# Side-chain replacements in a minibinder against a Sorangium cellulosum CdiI domain protein

The starting design was a 70-residue minibinder that rested its first and third helices against the target, a CdiI C-terminal domain-containing protein from Sorangium cellulosum. All structures and binding outcomes here came from computational prediction, with none measured in the lab.

Target sequence: MGLIGERTRLAVDIGECWEGSKQNQHIKVWLGGKDITSVDDVVYLPTFYNNLKNDIEKLKSYAYVSTDDDPSDEALFAHFEATDAVQHRILSLDSTTMSARCYYVYSPDSSYIIFSYWDERHEPRSEAGRVFRVDIEREEIIDTLQEALQNISTKWY

Starting binder: SINLTPPAEPALLEGNELIDKAMRSGKDERYREAVAAIEAHMAESNPEDAQILSELREHFHRAFRKKKAQ

The predicted pose of the binder on its target:
């Protein structure tokens, strides 16, 4: 299929069907130059499609969150994990393939995703527990995910 | 079509949360909880949605077995 978006920010790389399956597909997702499907890139397409759609709707309805603090990315990530901040969570497309947990943050001066690898199978091991950040506009995220949705839907029919 | 009926969409969301917990922990009980939830929703679904949920279960089984093999 092909690469959608920009690997240095957000990209979805749609590959071949897995072992001739129509419903299981090789798909890689890239954030900030890193592969967040690094351990297992075989997705179940109906789940992936539905979660992409839900992410787009979440991003479109995302309310600005104001804070009096300016926490480090690590502190903010830890806060989101501790509070189960589902309203910030994105790219939970298929927990069997997504080796990182990702949160979207929108503030007056910035739009970005923070992410950290949770899967102990991810290489290099030195990245385990580290929090990474990619600056990316909300509209770019939405456009990339919408294009991926379009591509996937034509494949089903 | 990949459009799920309203009953199947809540089942997919619940299943995904349980799959997430099983994959993050690697615990067999979390795996069994997720499978049981998927199977319960299959029993209440029309044939098309039940097939989608069955495929999700098989996909999850493949991924969980791969994780446990490490």
């Amino acid at each position: 299929m092909g690469l959608i978006g920009e690997r240095t920010r957000l990209a979805v790389d749609i590959g071949e069907c897995w072992e001739g399956s129509k419903q299981n597909q090789h798909i890689k997702v890239w954030l900030g130059g890193k592969d967040i499907t690094s351990v297992d890139d075989v997705v179940y397409l109906p789940t992936f499609y539905n979660n992409l759609k839900n992410d787009i709707e979440k991003l479109k309805s995302y309310a600005y969150v104001s804070t009096d603090d300016d926490p480090s990315d690590e502190a903010l990530f830890a806060h989101f994990e501790a509070t189960d901040a589902v309203q910030h969570r994105i790219l939970s497309l298929d927990s069997t393939t997504m080796s990182a947990r990702c949160y979207y943050v929108y503030s007056p001066d910035s739009s970005y995703i923070i992410f950290s690898y949770w899967d102990e199978r991810h290489e290099p091991r030195s990245e385990a527990g580290r929090v990474f950040r990619v600056d990316i506009e909300r509209e770019e995220i939405i456009d990339t995910l919408q294009e991926a949705l379009q591509n996937i839907s034509t494949k089903w029919y | 079509s990949i459009n799920l009926t309203p009953p199947a969409e809540p089942a997919l969301l619940e299943g995904n949360e349980l799959i997430d917990k099983a994959m993050r922990s690697g615990k067999d009980e979390r795996y069994r909880e997720a499978v049981a939830a998927i199977e319960a929703h299959m029993a209440e679904s029309n044939p098309e949605d039940a097939q989608i949920l069955s495929e999700l279960r098989e996909h999850f089984h493949r991924a969980f077995r791969k994780k446990k093999a490490q």

Helix 3 made most of the contacts. Binder residues I52, E55, L56 and H59 gathered around the target's Y44, with H59 also hydrogen bonding to target N24, D94 and T96. Further along, binder R62 and K67 formed salt bridges with target D40 and E120, respectively. On helix 1, binder N16, I19, M23 and R24 met target T47, S95, T96 and W118, in that order.

## A8V+E58D

With A8V+E58D, the modelled interaction got stronger, and this variant became the working design. Neither binder position, 8 on helix 1 or 58 on helix 3, kept up contact with the target before or after. The contacts therefore did not explain the gain, and neither replacement could be credited alone.

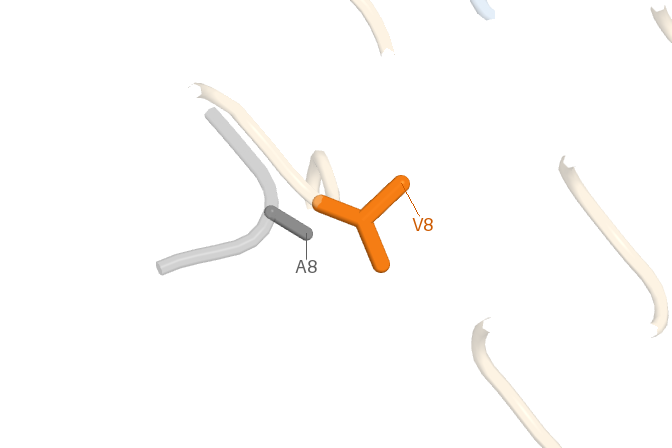
The binder's A8V, with no target residue near enough to draw; close-ups show the old side chain in gray, the new one in orange and target residues in blue. Only one of the repeated predictions is pictured each time, with dashes for its possible hydrogen bonds; the text counts only contacts that most of the models share.

## E55H+H59M

Computed binding went down sharply with E55H+H59M, and the variant could not be placed reliably on the target. Binder E55 had hydrogen bonded to target Y44, while H59 had lain against target V42, V43 and Y44 and bonded to N24, D94 and T96. Methionine lacks histidine's ring nitrogens, so losing that polar network was a plausible cause, although E55H may have contributed too.

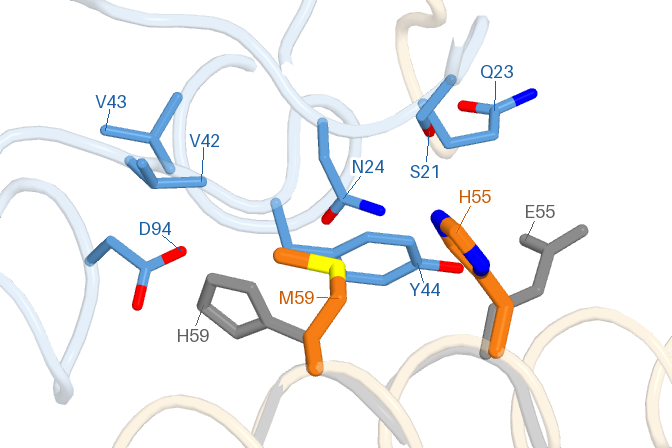
E55H+H59M overlaid on the earlier design's pose, among target residues including N24, Y44 and D94.

## R62K

R62K made the modelled interaction weaker. On helix 3, the lysine kept the arginine's salt bridge to target D40 and its contact with W18, but no longer reached V42. Binder H59 also lost touch with V42, and binder K66 lost its hydrogen bond to the target's V39 backbone. Charge alone was apparently not enough, and arginine's broad, flat tip may have fitted this surface better.

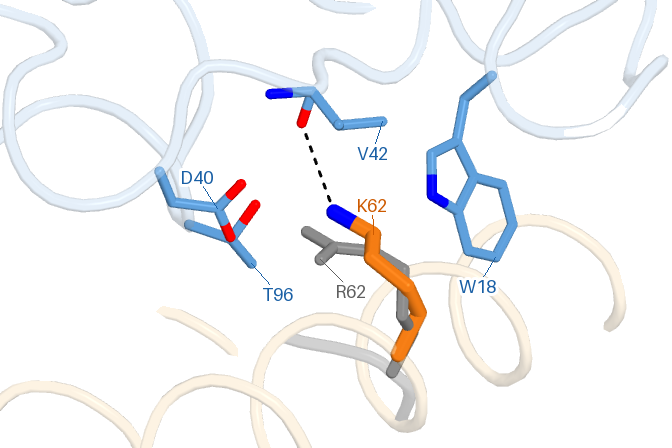
R62K beside target W18, D40, V42 and T96.

## R62P

The modelled interface deteriorated badly with R62P, leaving no trustworthy bound arrangement. Proline could not be expected to reproduce arginine's reach to target W18, D40 and V42. It also lacks the backbone NH that a helix needs, so it may have distorted helix 3.

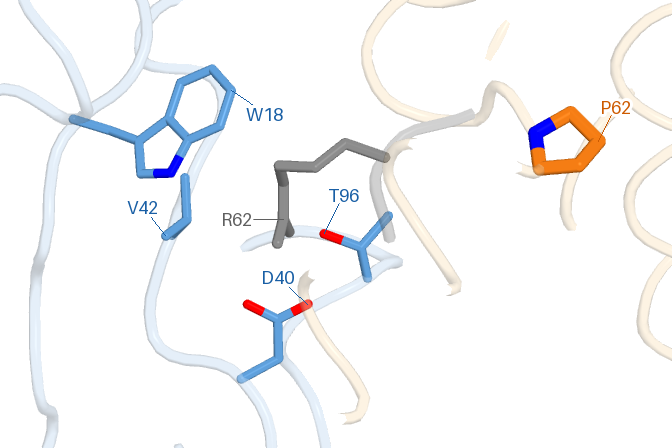
R62P superimposed on the earlier design's pose, with target W18, D40, V42 and T96.

## K66E

Computed binding went down with K66E. The lysine, late in helix 3, had hydrogen bonded to the backbone of target V39, whereas the glutamate put a negative charge near target D40, where repulsion was likely. Further away, binder E55 traded its hydrogen bond to target Y44 for bonds to S21 and the Q23 backbone.

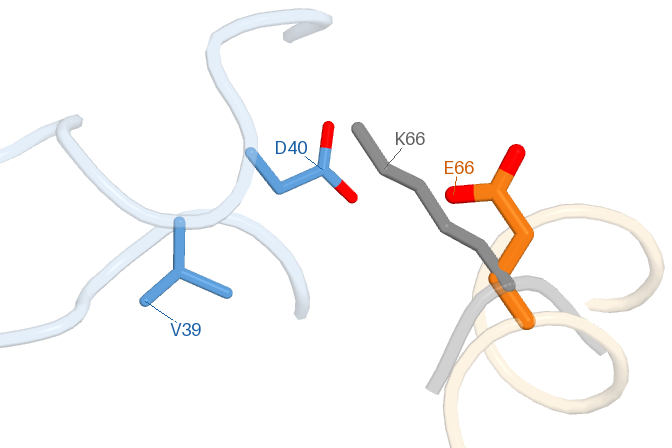
K66E next to target V39 and D40.

## K67D

The next variant, K67D, gave a weaker modelled interaction. The lysine had formed a salt bridge with target E120 and rested against R121, despite their shared positive charge. The short aspartate engaged neither. The binder also moved, and its M23 came away from target T96, which suggested that K67 had helped anchor the pose.

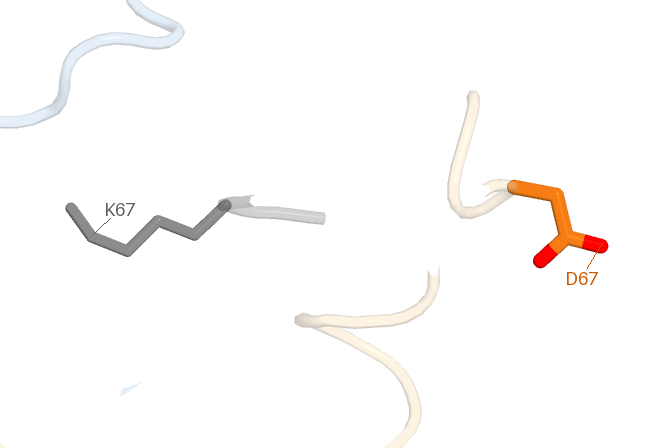
K67D with the earlier binder overlaid on the new pose and no target residue within drawing distance.

## M23L

M23L left computed binding essentially unchanged, and the working design kept methionine. Leucine lay against target T96 as methionine had, so either hydrophobic side chain seemed to serve at this helix 1 position. Changes elsewhere may have offset one another: binder L12 reached target Y44, for example, while binder I19 left S95.

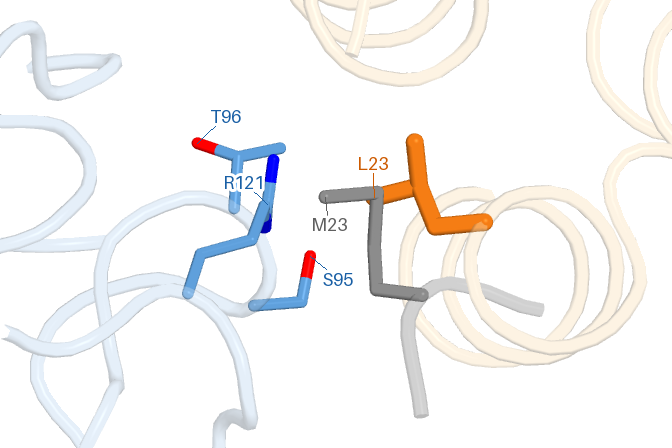
M23L near target S95, T96 and R121.

## R24K

With R24K, the modelled interface deteriorated. Both side chains touched target W118 and sat near the positive R101, but lysine also approached target R89, possibly adding repulsion. Across the interface, binder I52 no longer lay against target Y44, and binder E55 lost its hydrogen bond to that residue.

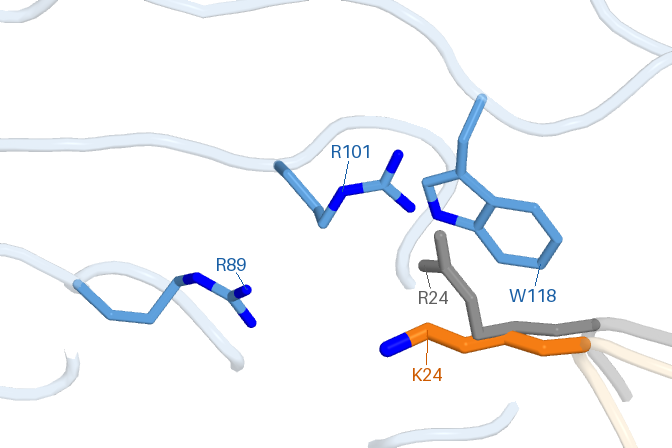
R24K with target R89, R101 and W118.

## L56F

L56F sent computed binding up by a wide margin and was carried into the working design. Leucine, on helix 3, had touched only target Y44, while phenylalanine extended to T47 as well. The larger aromatic ring probably filled the space beside these residues more completely. Binder E9 also gained a backbone hydrogen bond with target N50 and a salt bridge to K53. The improvement came even though binder R62 lost its salt bridge to target D40.

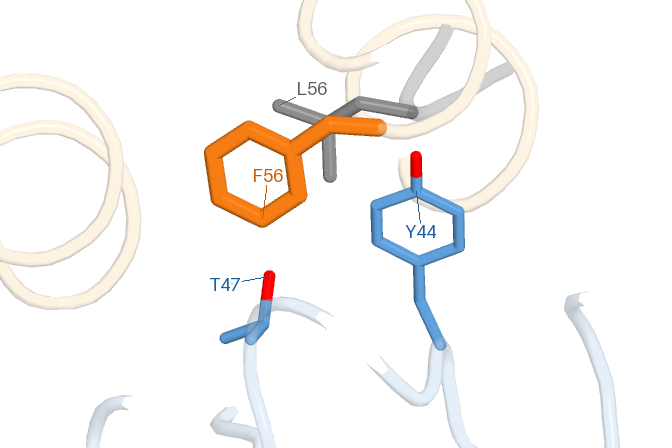
L56F against target Y44 and T47.

## S1G+N16D

The modelled interaction got much weaker with S1G+N16D. Binder S1, in the N-terminal loop, had made a backbone hydrogen bond with target Y157, and glycine held no lasting contact. On helix 1, N16 had touched target T47 and bonded to both the side chain and backbone of S95, while aspartate kept only a side-chain bond to S95.

Asparagine's amide can donate a hydrogen bond to a backbone carbonyl, which a charged aspartate cannot. The binder also changed position, with its L12 and L13 leaving target P46 and N54. This variant alone could not separate the two replacements.

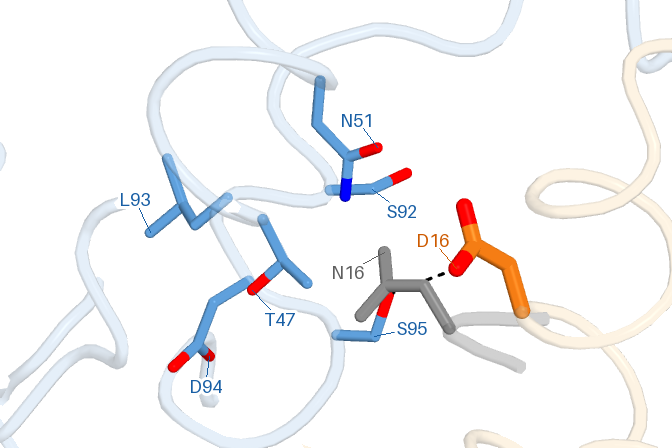
N16D among target T47, N51 and the S92 to S95 loop.

## S1G

On its own, S1G made no real difference to computed binding and was not kept. Glycine merely grazed target W156 and Y157, so the serine's backbone bond to Y157 appeared dispensable. That pointed to N16D as the main cause of the previous loss.

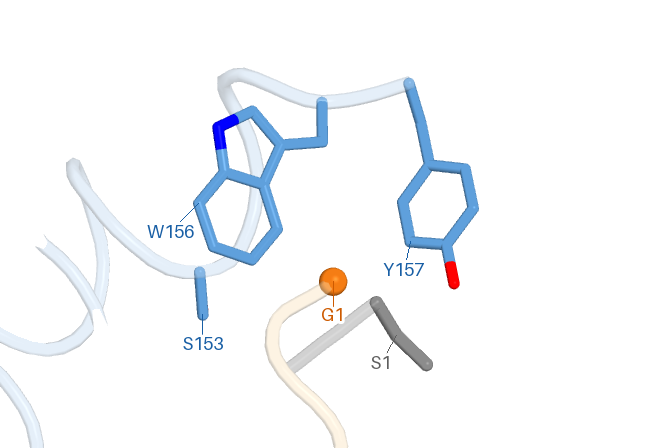
S1G near target S153, W156 and Y157.

## L4E

The modelled interface improved with L4E, which joined the working design. The leucine, in the binder's N-terminal loop, had leaned on target N50, but the glutamate had no regular partner, and binder E9 lost its salt bridge to target K53. A charged residue may simply have suited an exposed loop, but the contacts did not account for the gain.

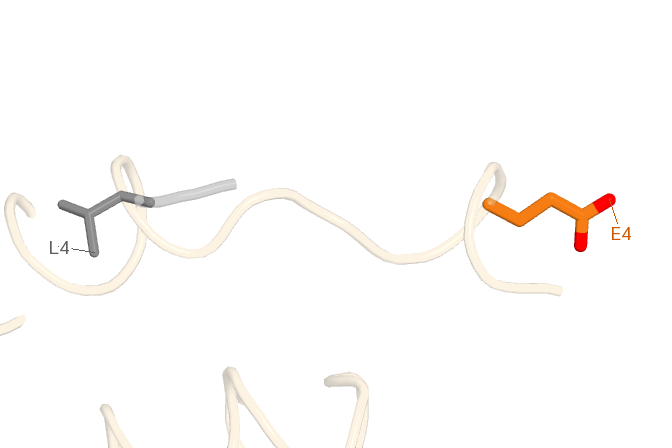
L4E with the earlier binder superimposed on the new pose and no target residue close enough to show.

## F56L

F56L, which restored the original leucine, brought computed binding down steeply. The side chain still met target Y44 but fell short of T47. Helix 1 loosened too: binder L13 left target N54, binder N16 lost its bond to the target's L93 backbone, and binder E17 its salt bridge to target R89. The ring thus seemed to help seat both helices.

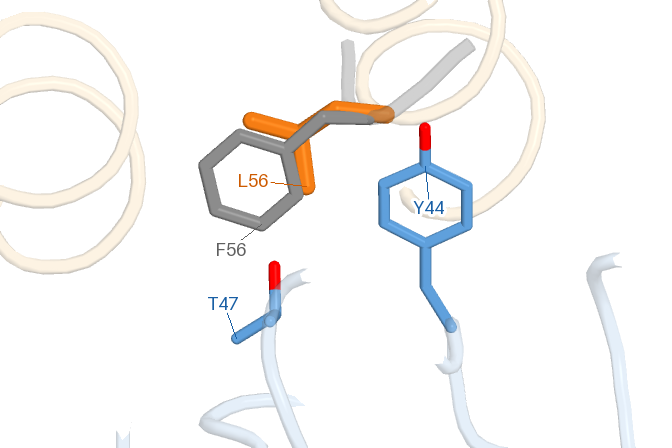
F56L beside target Y44 and T47.

## R24W

R24W left the modelled interaction far weaker, with no dependable placement of the binder. In the working design, R24 now formed a salt bridge with target E81 and lay against R101 and W118. Tryptophan could not supply that charge and may have been too bulky. Since lysine had also fallen short, arginine's shape probably mattered along with its charge.

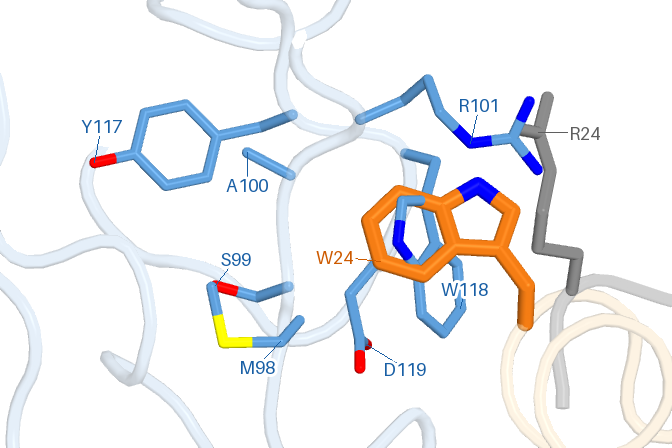
R24W overlaid on the earlier design's pose, near target residues including R101, Y117 and W118.

## I19L+R62S

A large drop in computed binding followed I19L+R62S, and the prediction did not settle on a convincing complex. Binder I19 had rested on target S95, and R62 on target W18. Leucine branches differently from isoleucine, and serine was probably too short to reach W18. The earlier results at position 62 made R62S a suspect, but the blame could not be assigned.

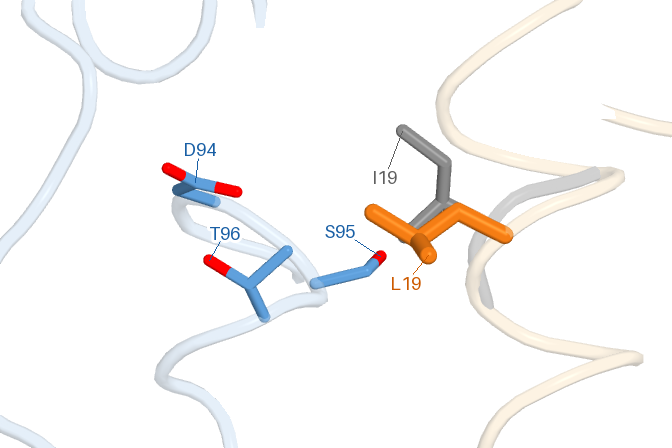
I19L beside target D94, S95 and T96.

## R62H

The modelled interface deteriorated severely with R62H, and the binder's position became uncertain. Arginine's only steady partner by this stage was target W18, so a lost salt bridge was an unlikely explanation. Histidine is shorter and mostly neutral, and may have been unable to lie against the tryptophan in the same way.

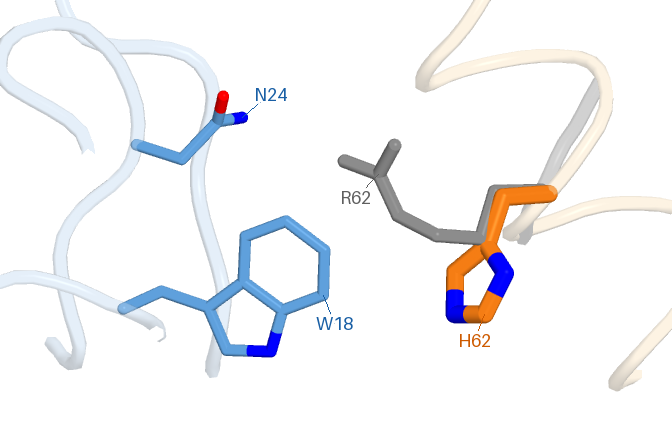
R62H superimposed on the earlier design's pose, with target W18 and N24.

## S1G+F60W

With S1G+F60W, the modelled interaction got considerably weaker. Position 1 remained all but free of the target, and tryptophan on helix 3 only brushed target T96, as phenylalanine had. Binder R62 regained target D40 and V42, but binder N16 lost its bond to the target's L93 backbone and binder I19 left S95. Because S1G had been neutral earlier, F60W was the likelier cause, perhaps by crowding helix 1.

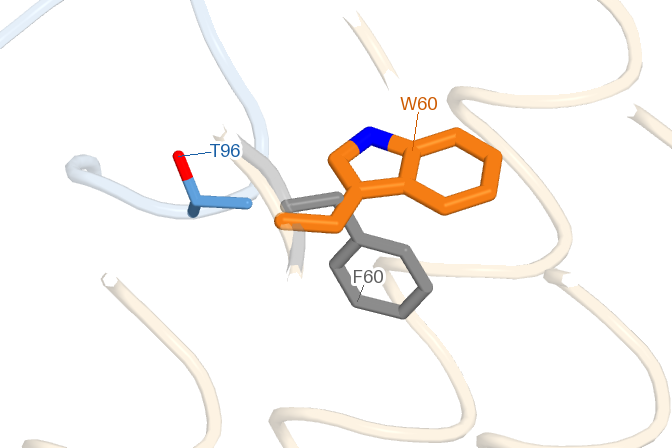
F60W near target T96.

## The final design

The best design overall carried L4E+A8V+L56F+E58D. Its computed binding was far above that of the starting design, and its interface was predicted with confidence.

Final binder: SINETPPVEPALLEGNELIDKAMRSGKDERYREAVAAIEAHMAESNPEDAQILSEFRDHFHRAFRKKKAQ

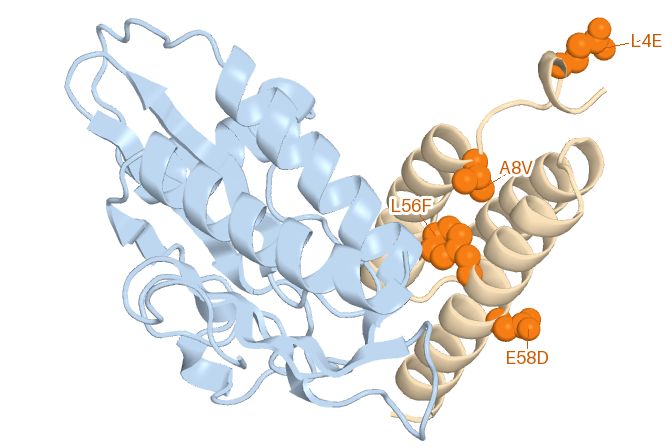
The final complex, with the target in pale blue, the binder in pale orange and side chains that differ from the start as orange spheres.

## What the predictions favor against this target

The predictions favored phenylalanine over leucine at binder position 56, spanning target Y44 and T47. Beside it, binder E55 and H59 supplied hydrogen bonds to target Y44 and to N24, D94 and T96, respectively, although the two were only replaced together. On helix 1, asparagine appeared to suit position 16, where it bonded to the target's L93 to S95 loop, and position 23 accepted methionine or leucine against target T96.

Around that center, the models preferred long, positive side chains on the binder: arginine at 24 by target E81 and W118, arginine at 62 against target W18, and lysines at 66 and 67 facing target D40 and E120. Lysine was a poorer substitute for either arginine.

The predictions argued against acidic residues at binder positions 66 and 67, proline or histidine at 62 and tryptophan at 24, and probably against aspartate at 16 and tryptophan at 60. The binder's N-terminal loop was more forgiving, tolerating glycine at 1 and favoring glutamate over leucine at 4.